# Substitutions in a minibinder against a clostridial phage tail protein

Target, a phage tail protein from Clostridia (possibly a single domain): MAVYFGTNKVLDNGVAGTSLVLGHADTHSANGTDPITPESIGAAPTQHTHTYAAVPTVQTVTIPVSGWTSYSFGCTQTVSVTGMRGTSLVIVTAHPDSYDPYMAARVRCTVQGWEALTFSSRRIPSEDLMVNVMILG

Starting binder, 86 residues: GDDDDDEDDKKLFIRFGDFADDYLEELLEKNPDGSIEELMEIFKKAIEELLNNIYKQNKDKGFFSEEVLEAALEEMTEYFKEYFSQ

Co-folded model of the target and the binder:
Amino acid sequence: MAVYFGTNKVLDNGVAGTSLVLGHADTHSANGTDPITPESIGAAPTQHTHTYAAVPTVQTVTIPVSGWTSYSFGCTQTVSVTGMRGTSLVIVTAHPDSYDPYMAARVRCTVQGWEALTFSSRRIPSEDLMVNVMILG
Amino acid sequence: GDDDDDEDDKKLFIRFGDFADDYLEELLEKNPDGSIEELMEIFKKAIEELLNNIYKQNKDKGFFSEEVLEAALEEMTEYFKEYFSQ
Repeated sequence: MAVYFGTNKVLDNGVAGTSLVLGHADTHSANGTDPITPESIGAAPTQHTHTYAAVPTVQTVTIPVSGWTSYSFGCTQTVSVTGMRGTSLVIVTAHPDSYDPYMAARVRCTVQGWEALTFSSRRIPSEDLMVNVMILG
Repeated sequence: GDDDDDEDDKKLFIRFGDFADDYLEELLEKNPDGSIEELMEIFKKAIEELLNNIYKQNKDKGFFSEEVLEAALEEMTEYFKEYFSQ
């Protein structure tokens, strides 16, 4: 099995029902230099023949400056997000009031899972950040 | 459980793409004279730290197992090898 960064590959961890997906295209809006929100997901859930039109939810989530954990080359923080699942189709964008500090710290969403998102950055942001999280399904 | 809801509860999606590119760029800037072996070791250790932090933050939620941690480390190691094989 090979991992290709920049591809949307779903990985099972060898345990039934666990998936790990690595991809570039779905995270371009989180990279912040050129957020392409509608096209960044690439596919509406409509190609699922029975995908009910789940009502999209939009949340503004705060990523507090005090919550970052440092490691050798950057920082990470996990925040609670109501309704989030690892299989969700999601768009994450910096709130307009946070564009500059979000981009300066090079923040991006790196993990999504049960009721949570994890953000990673190259440095601790200069202030609390707000991000908009849209869960499409 | 043994239904689809239990499987969804165990799933996560890791987006390392652009982050990994930036990370490798930082690694090279901090270690301009490093051998490929040294860079691989530094990369693996840093990613291990990152993934362990995420694991500790999420293990009680049941979707980030040690098997997923190991799989993610393997995938990031392959990414590193491809990055430097060019």

The binder's short strand initially paired with the target strand bearing Thr110, Val111 and Gln112. Its second helix faced target Arg106, Arg108, Arg122 and Phe73, while its third crossed target Tyr71, Thr76 and Thr78.

Every structure and every verdict on binding came from prediction, not measurement. Each mutant was made from, and compared with, the parent, meaning the best design up to that point. All substitutions were in the binder.

## Tyrosine 23 to methionine, leucine 50 to phenylalanine

This pair was predicted to strengthen binding and was carried forward. Met23 still packed against target Phe73, and Phe50 against target Tyr71 and Thr76. The larger ring may have filled that surface better, but the binder also shifted to reach target Met1 and Phe5, leaving the cause uncertain.

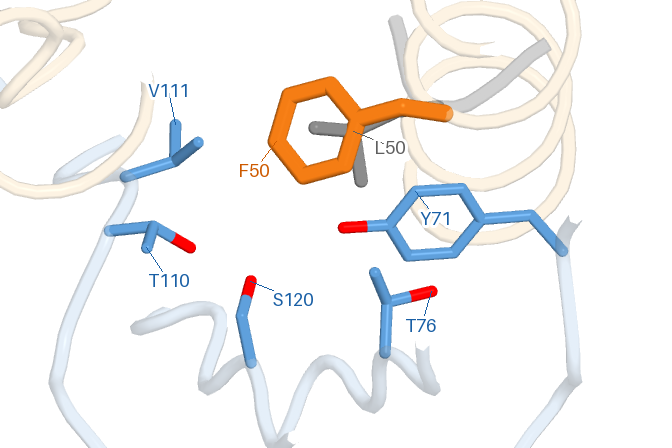
Leucine 50 to phenylalanine near target Tyr71 and Thr76, with the old side chain gray, the new one orange and target residues blue. Here and below, any dashes link polar atoms that lie close in one sampled model; the description keeps to bonds found in a majority of the models.

## Phenylalanine 13 to leucine, alanine 46 to glycine

The modelled interface improved, and this mutant became the parent. In the strand, Leu13 kept the backbone hydrogen bond to target Gln112 but gave up target Tyr4, Gly6 and Gly86. Gly46, in the third helix, only grazed target Phe73, against which alanine had packed. These losses did not explain the gain.

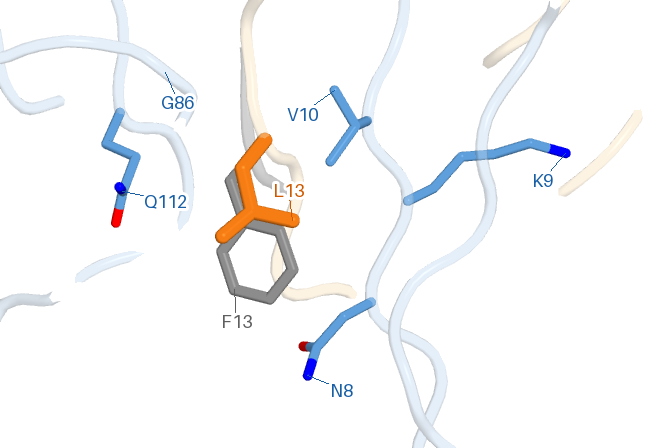
Phenylalanine 13 to leucine near target Gly86 and Gln112, with the old binder overlaid on the new pose.

## Leucine 13 to serine, lysine 30 to phenylalanine

The mutant was a poorer predicted binder and was discarded. Ser13 preserved the contacts with target Gln112, though serine offers less nonpolar surface. Lys30 had brushed target Ser72, whereas Phe30 found no lasting partner. Either substitution could have been responsible.

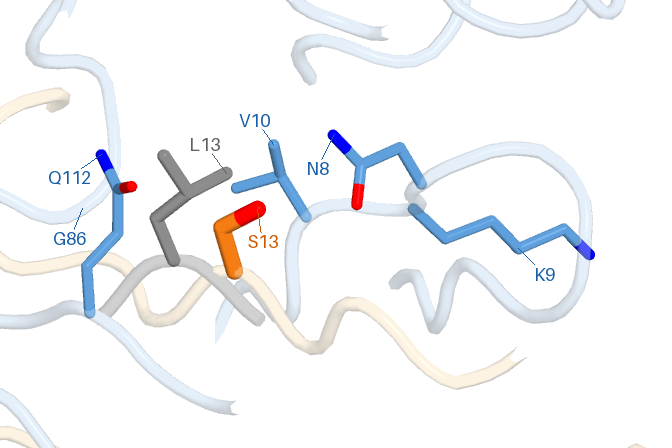
Leucine 13 to serine beside target Gly86 and Gln112.

## Phenylalanine 43 to leucine, isoleucine 54 to valine, tyrosine 79 to phenylalanine

Together these outperformed the parent in silico, and all were kept. Leu43 and its neighbor Ile42 now packed against target Phe73, which Phe43 had scarcely reached, suggesting a better hydrophobic fit. Val54 retained target Val111 but lost Thr118, and Phe79 had no steady partner in this model.

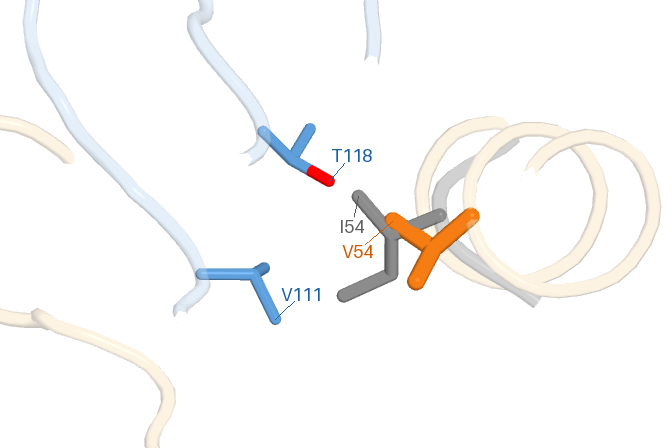
Isoleucine 54 to valine beside target Val111 and Thr118.

## Leucine 12 to phenylalanine, aspartate 22 to tryptophan

Predicted binding was essentially unchanged, so the parent stayed. Phe12 added packing and a backbone hydrogen bond with target Leu11. Trp22 traded salt bridges to target Arg106 and Arg108 for packing on target Ser120 and Ser121. Gains and losses may have cancelled.

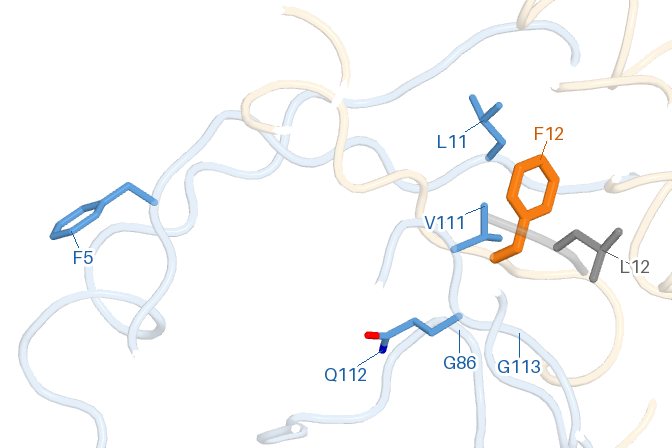
Leucine 12 to phenylalanine near target Leu11 and Val111.

## Phenylalanine 19 to tyrosine, asparagine 53 to leucine

This combination was computed to be favorable and became the parent. Phe19, in the second helix, had rested on target Thr110 and Ser120. Tyrosine also reached target Arg108 and hydrogen-bonded to target Tyr71 and the Ser121 backbone, so its hydroxyl plausibly suited this partly polar site. Leu53 exchanged a hydrogen bond to target Thr76 for packing on target Tyr71, and may also have contributed.

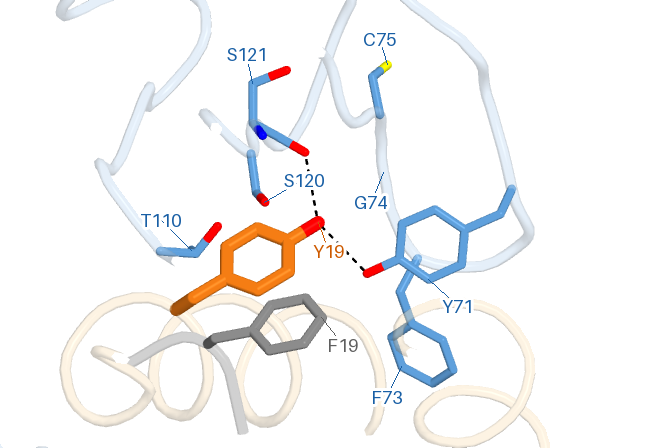
Phenylalanine 19 to tyrosine among target Tyr71, Thr110, Ser120 and Ser121.

## Phenylalanine 16 to glutamine, glutamate 26 to aspartate

The modelled interface deteriorated sharply, and the pair was rejected. Gln16 hydrogen-bonded to the backbone of target Phe5, where Phe16 had made no steady contact. The shorter Asp26 kept its salt bridge to target Arg122 but lost target Phe73. As the binder shifted, its Tyr19 left target Tyr71 and Arg108.

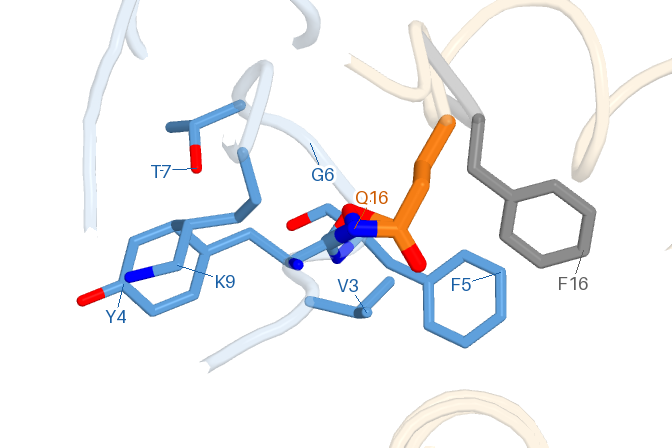
Phenylalanine 16 to glutamine near target Phe5.

## Aspartate 8 to arginine, phenylalanine 16 to glutamine

This mutant was a far poorer predicted binder and was dropped. Arg8 lost aspartate's contact with target Thr87, while Gln16 reached target Thr7 and Lys9. Binder Tyr19 again left target Tyr71 and Arg108, hinting that Phe16 supported the binder's fold or orientation.

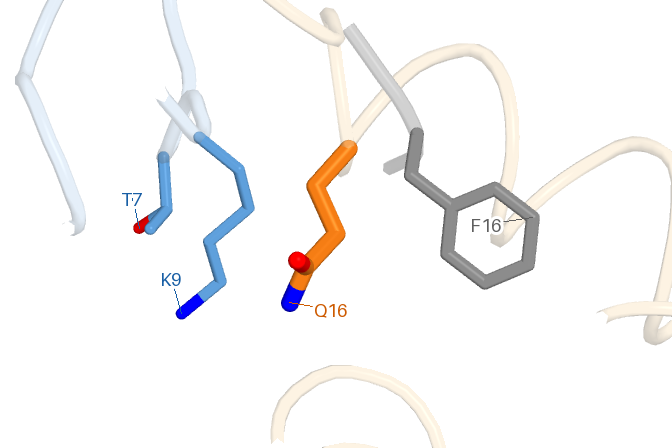
Phenylalanine 16 to glutamine beside target Thr7 and Lys9.

## Valine 54 to leucine, glutamate 70 to lysine

The mutant performed about as well as the parent in silico and was not adopted. Leu54 reached target Thr118 as well as Val111, while position 70 stayed clear of the target. Position 54 apparently tolerated either aliphatic side chain.

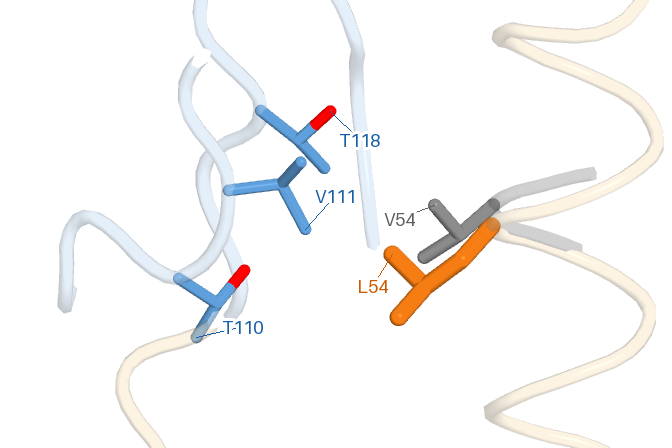
Valine 54 to leucine beside target Val111 and Thr118.

## Aspartate 8 to arginine, arginine 15 to methionine, glutamate 26 to aspartate

These substitutions were predicted to weaken binding greatly, and none was kept. Met15 preserved strand pairing with target Thr110 and packed more widely, but lost arginine's hydrogen bond to target Gln112. Asp26 again lost target Phe73, and Arg8 only skimmed target Thr87. Their effects could not be separated.

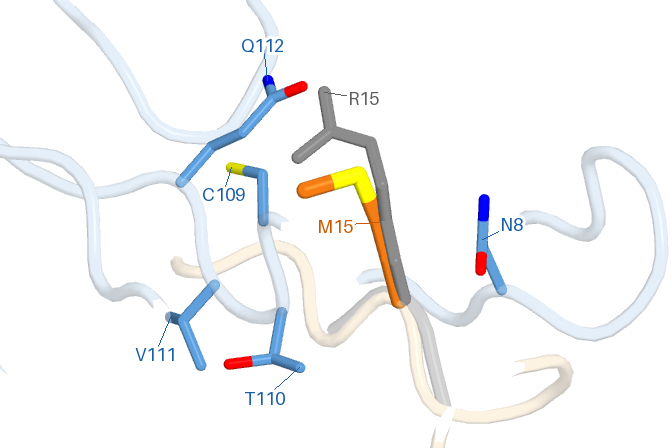
Arginine 15 to methionine near target Thr110 and Gln112, with the old binder overlaid on the new pose.

## Glycine 46 to alanine, lysine 61 to aspartate

The pair underperformed in silico and was set aside. Ala46 regained packing on target Phe73, but the short, acidic Asp61 lost lysine's contact with target Ala116. Binder Asn58 also lost its hydrogen bond to target Thr78, so the third helix may have sat less well.

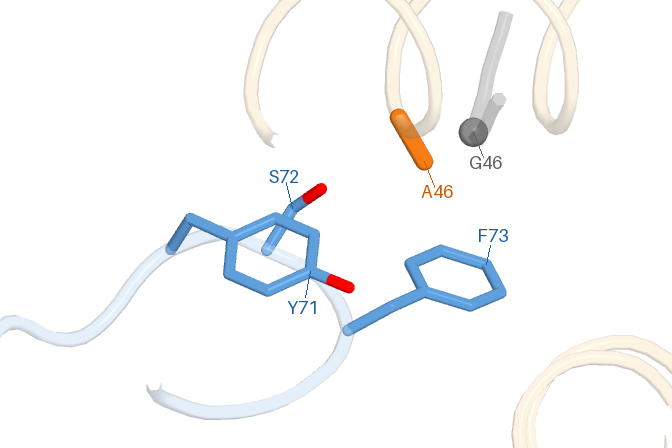
Glycine 46 to alanine beside target Tyr71, Ser72 and Phe73.

## Glutamate 26 to aspartate, valine 54 to leucine

This pairing was computed to be unfavorable, and the parent remained. Leu54 again added target Thr118, while Asp26 held target Arg122 but not Phe73. Since Leu54 had been tolerated earlier, aspartate was the likelier cause, perhaps being too short to serve both partners.

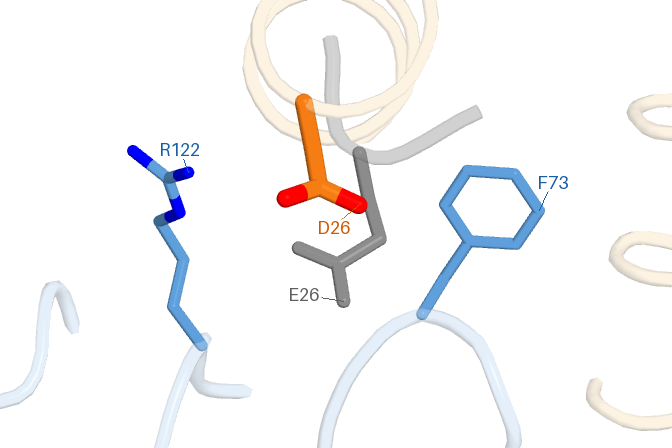
Glutamate 26 to aspartate near target Phe73 and Arg122.

## Leucine 12 to methionine, arginine 15 to methionine, phenylalanine 16 to glutamine

Predicted binding weakened greatly, and the mutant was discarded. Met12 gained target Val111 and Gln16 touched target Phe5, but Met15 kept only its backbone bond to target Thr110. Binder Tyr19 lost packing on target Tyr71, as in the earlier Gln16 mutants, suggesting a similar disturbance.

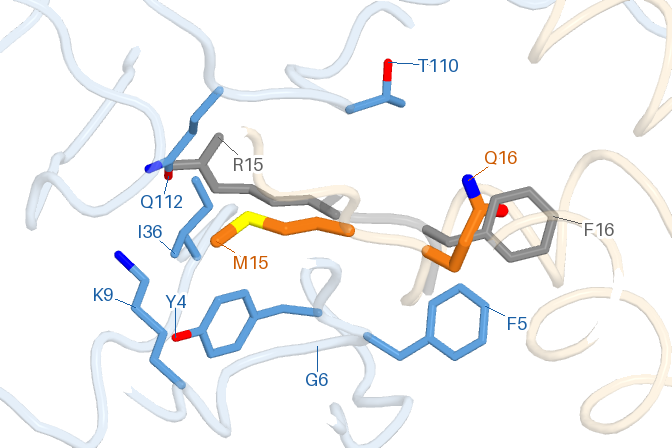
Arginine 15 to methionine and phenylalanine 16 to glutamine near target Phe5, Thr110 and Gln112, with the old binder overlaid on the new pose.

## Leucine 43 to proline, glutamate 49 to aspartate, phenylalanine 63 to tyrosine

This mutant fell far below the parent in silico and was rejected. It could not be placed reliably, so its contacts were unknown. In the parent, Leu43 had met target Phe73, Glu49 target Tyr71 and Ser72, and Phe63 target Gly113 and Trp114. Proline may have broken the third helix.

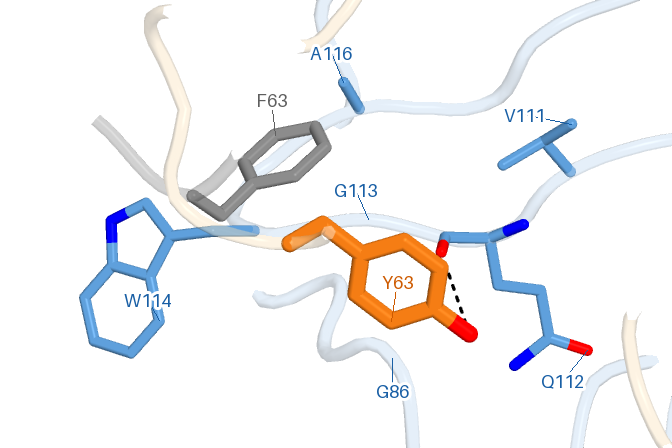
Phenylalanine 63 to tyrosine with target Gly113 and Trp114.

## Glutamate 67 to aspartate, glutamate 75 to alanine

The modelled interface deteriorated, and neither substitution was retained. Neither glutamate, both in the fourth helix, had steadily contacted the target, and Ala75 merely grazed target Met1. The effect was probably indirect, as binder Phe63 left target Gly113 and Trp114.

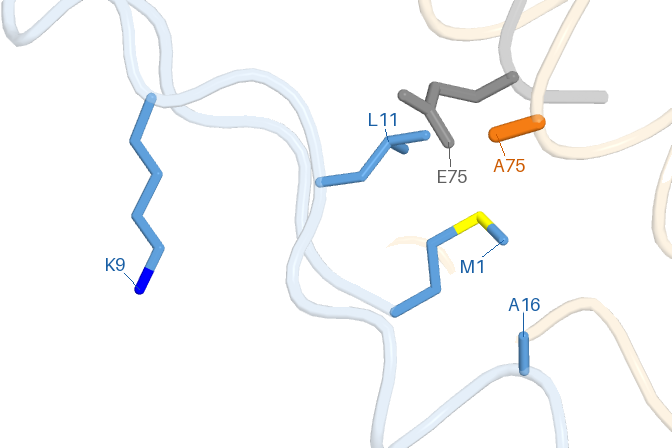
Glutamate 75 to alanine near target Met1.

## Aspartate 4 to glutamate, arginine 15 to methionine

A much poorer predicted binder resulted, so the parent stood. Position 4 stayed off the target, pointing to Met15, which packed along target Cys109 to Gln112 but lost the hydrogen bond to the latter. Binder Tyr19 also separated from target Ser121.

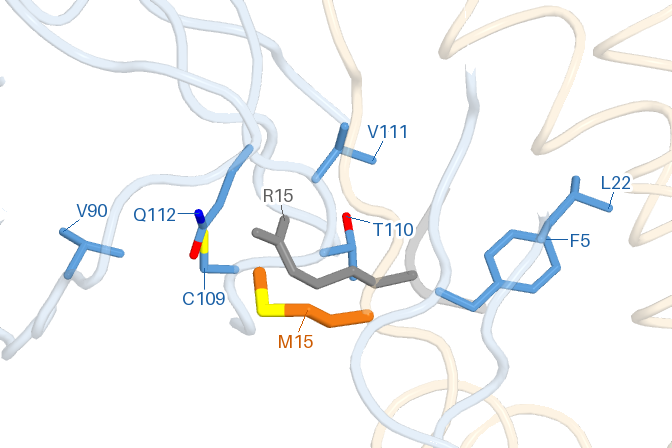
Arginine 15 to methionine along target Cys109, Thr110, Val111 and Gln112.

## Arginine 15 to methionine, valine 54 to leucine

The combination was computed to be strongly unfavorable and was dropped. Leu54 made the same contacts as when tolerated, whereas Met15 held target Thr110 but lost Gln112. This strengthened the inference that position 15 needed arginine's polar tip.

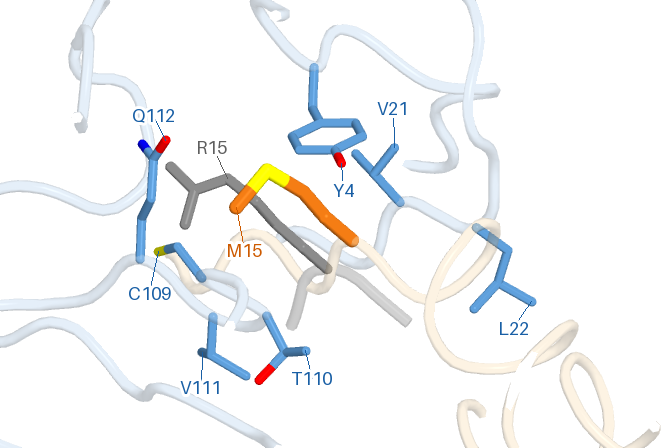
Arginine 15 to methionine beside target Thr110 and Gln112.

## Leucine 13 to tyrosine, tyrosine 19 to histidine, glutamate 49 to lysine

This mutant underperformed severely in silico and was not kept. No trustworthy placement emerged. It altered the binder's partners for target Gln112, Tyr71 and Ser72 at once, and reversed a charge, so no single cause could be assigned.

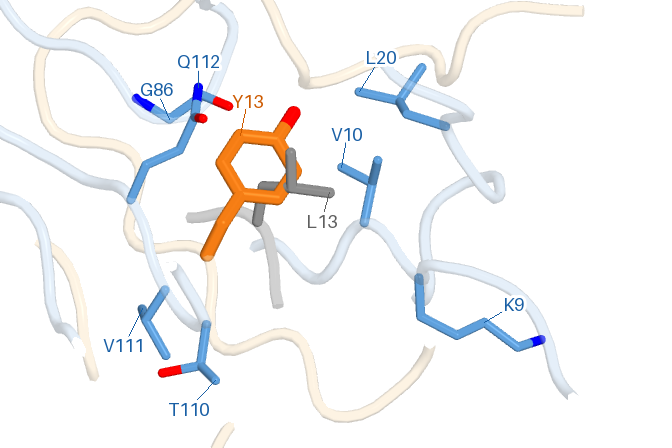
Leucine 13 to tyrosine near target Gly86 and Gln112, with the mutant overlaid on the parent's pose.

## Leucine 13 to valine, asparagine 58 to histidine, glutamate 67 to glutamine

These substitutions were predicted to weaken binding and were rejected. Val13 kept its backbone bond to target Gln112 but packed on target Val21 and Gly86 instead. His58 bonded to target Thr118 but no longer Thr78, and Gln67 stayed off the target. Binder Gln57 also lost contacts with target Thr76, suggesting a disturbed polar network.

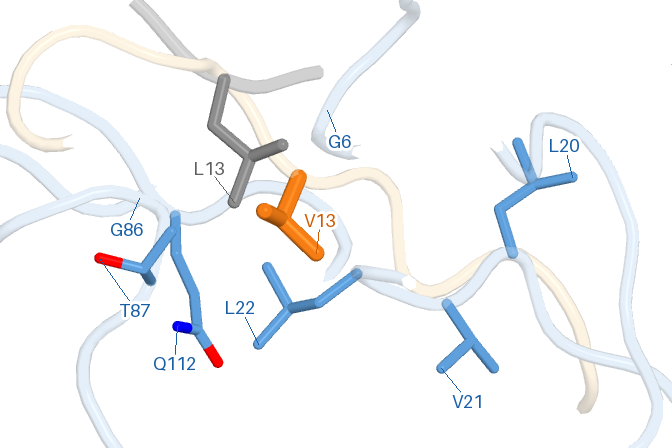
Leucine 13 to valine near target Val21, Gly86 and Gln112.

## What the predictions favored

The best design was the mutant that introduced Tyr19 and Leu53, which also inherited Leu13, Met23, Leu43, Gly46, Phe50, Val54 and Phe79. It was a far better predicted binder than the start, with a confidently modelled interface.

Final binder: GDDDDDEDDKKLLIRFGDYADDMLEELLEKNPDGSIEELMEILKKGIEEFLNLVYKQNKDKGFFSEEVLEAALEEMTEFFKEYFSQ

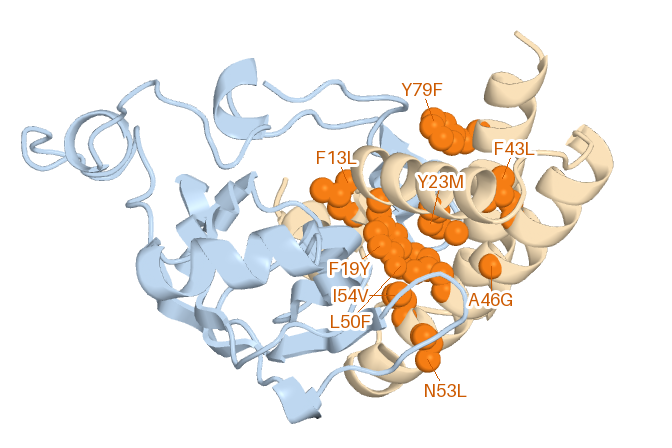
The final complex, with the target pale blue, the binder pale orange and side chains that differ from the start as orange spheres.

The predictions favored a binder strand paired with target Thr110 and Gln112, with leucine at 13 and a hydrogen-bonding arginine at 15. Tyrosine at 19 linked target Tyr71 and Ser121. Nonpolar binder residues surrounded target Phe73 (Met23, Leu27, Ile42, Leu43) and covered target Tyr71 (Phe50, Leu53), while valine or leucine at 54 suited target Val111.

Acidic binder residues at 22, 25, 26 and 29 met target Arg106, Arg108 and Arg122, with glutamate apparently preferred at 26, although the acid at 22 was replaceable in one mutant. Binder Glu49, Gln57 and Asn58 supplied hydrogen bonds to target Ser72, Thr76, Thr78 and Thr118.

Although no substitution was tested alone, the predictions consistently disfavored mutants carrying methionine at 15, glutamine at 16 or aspartate at 26, and gave reason to avoid proline within the third helix. New contacts were often insufficient when established ones, particularly those of binder Arg15 and Tyr19, were lost.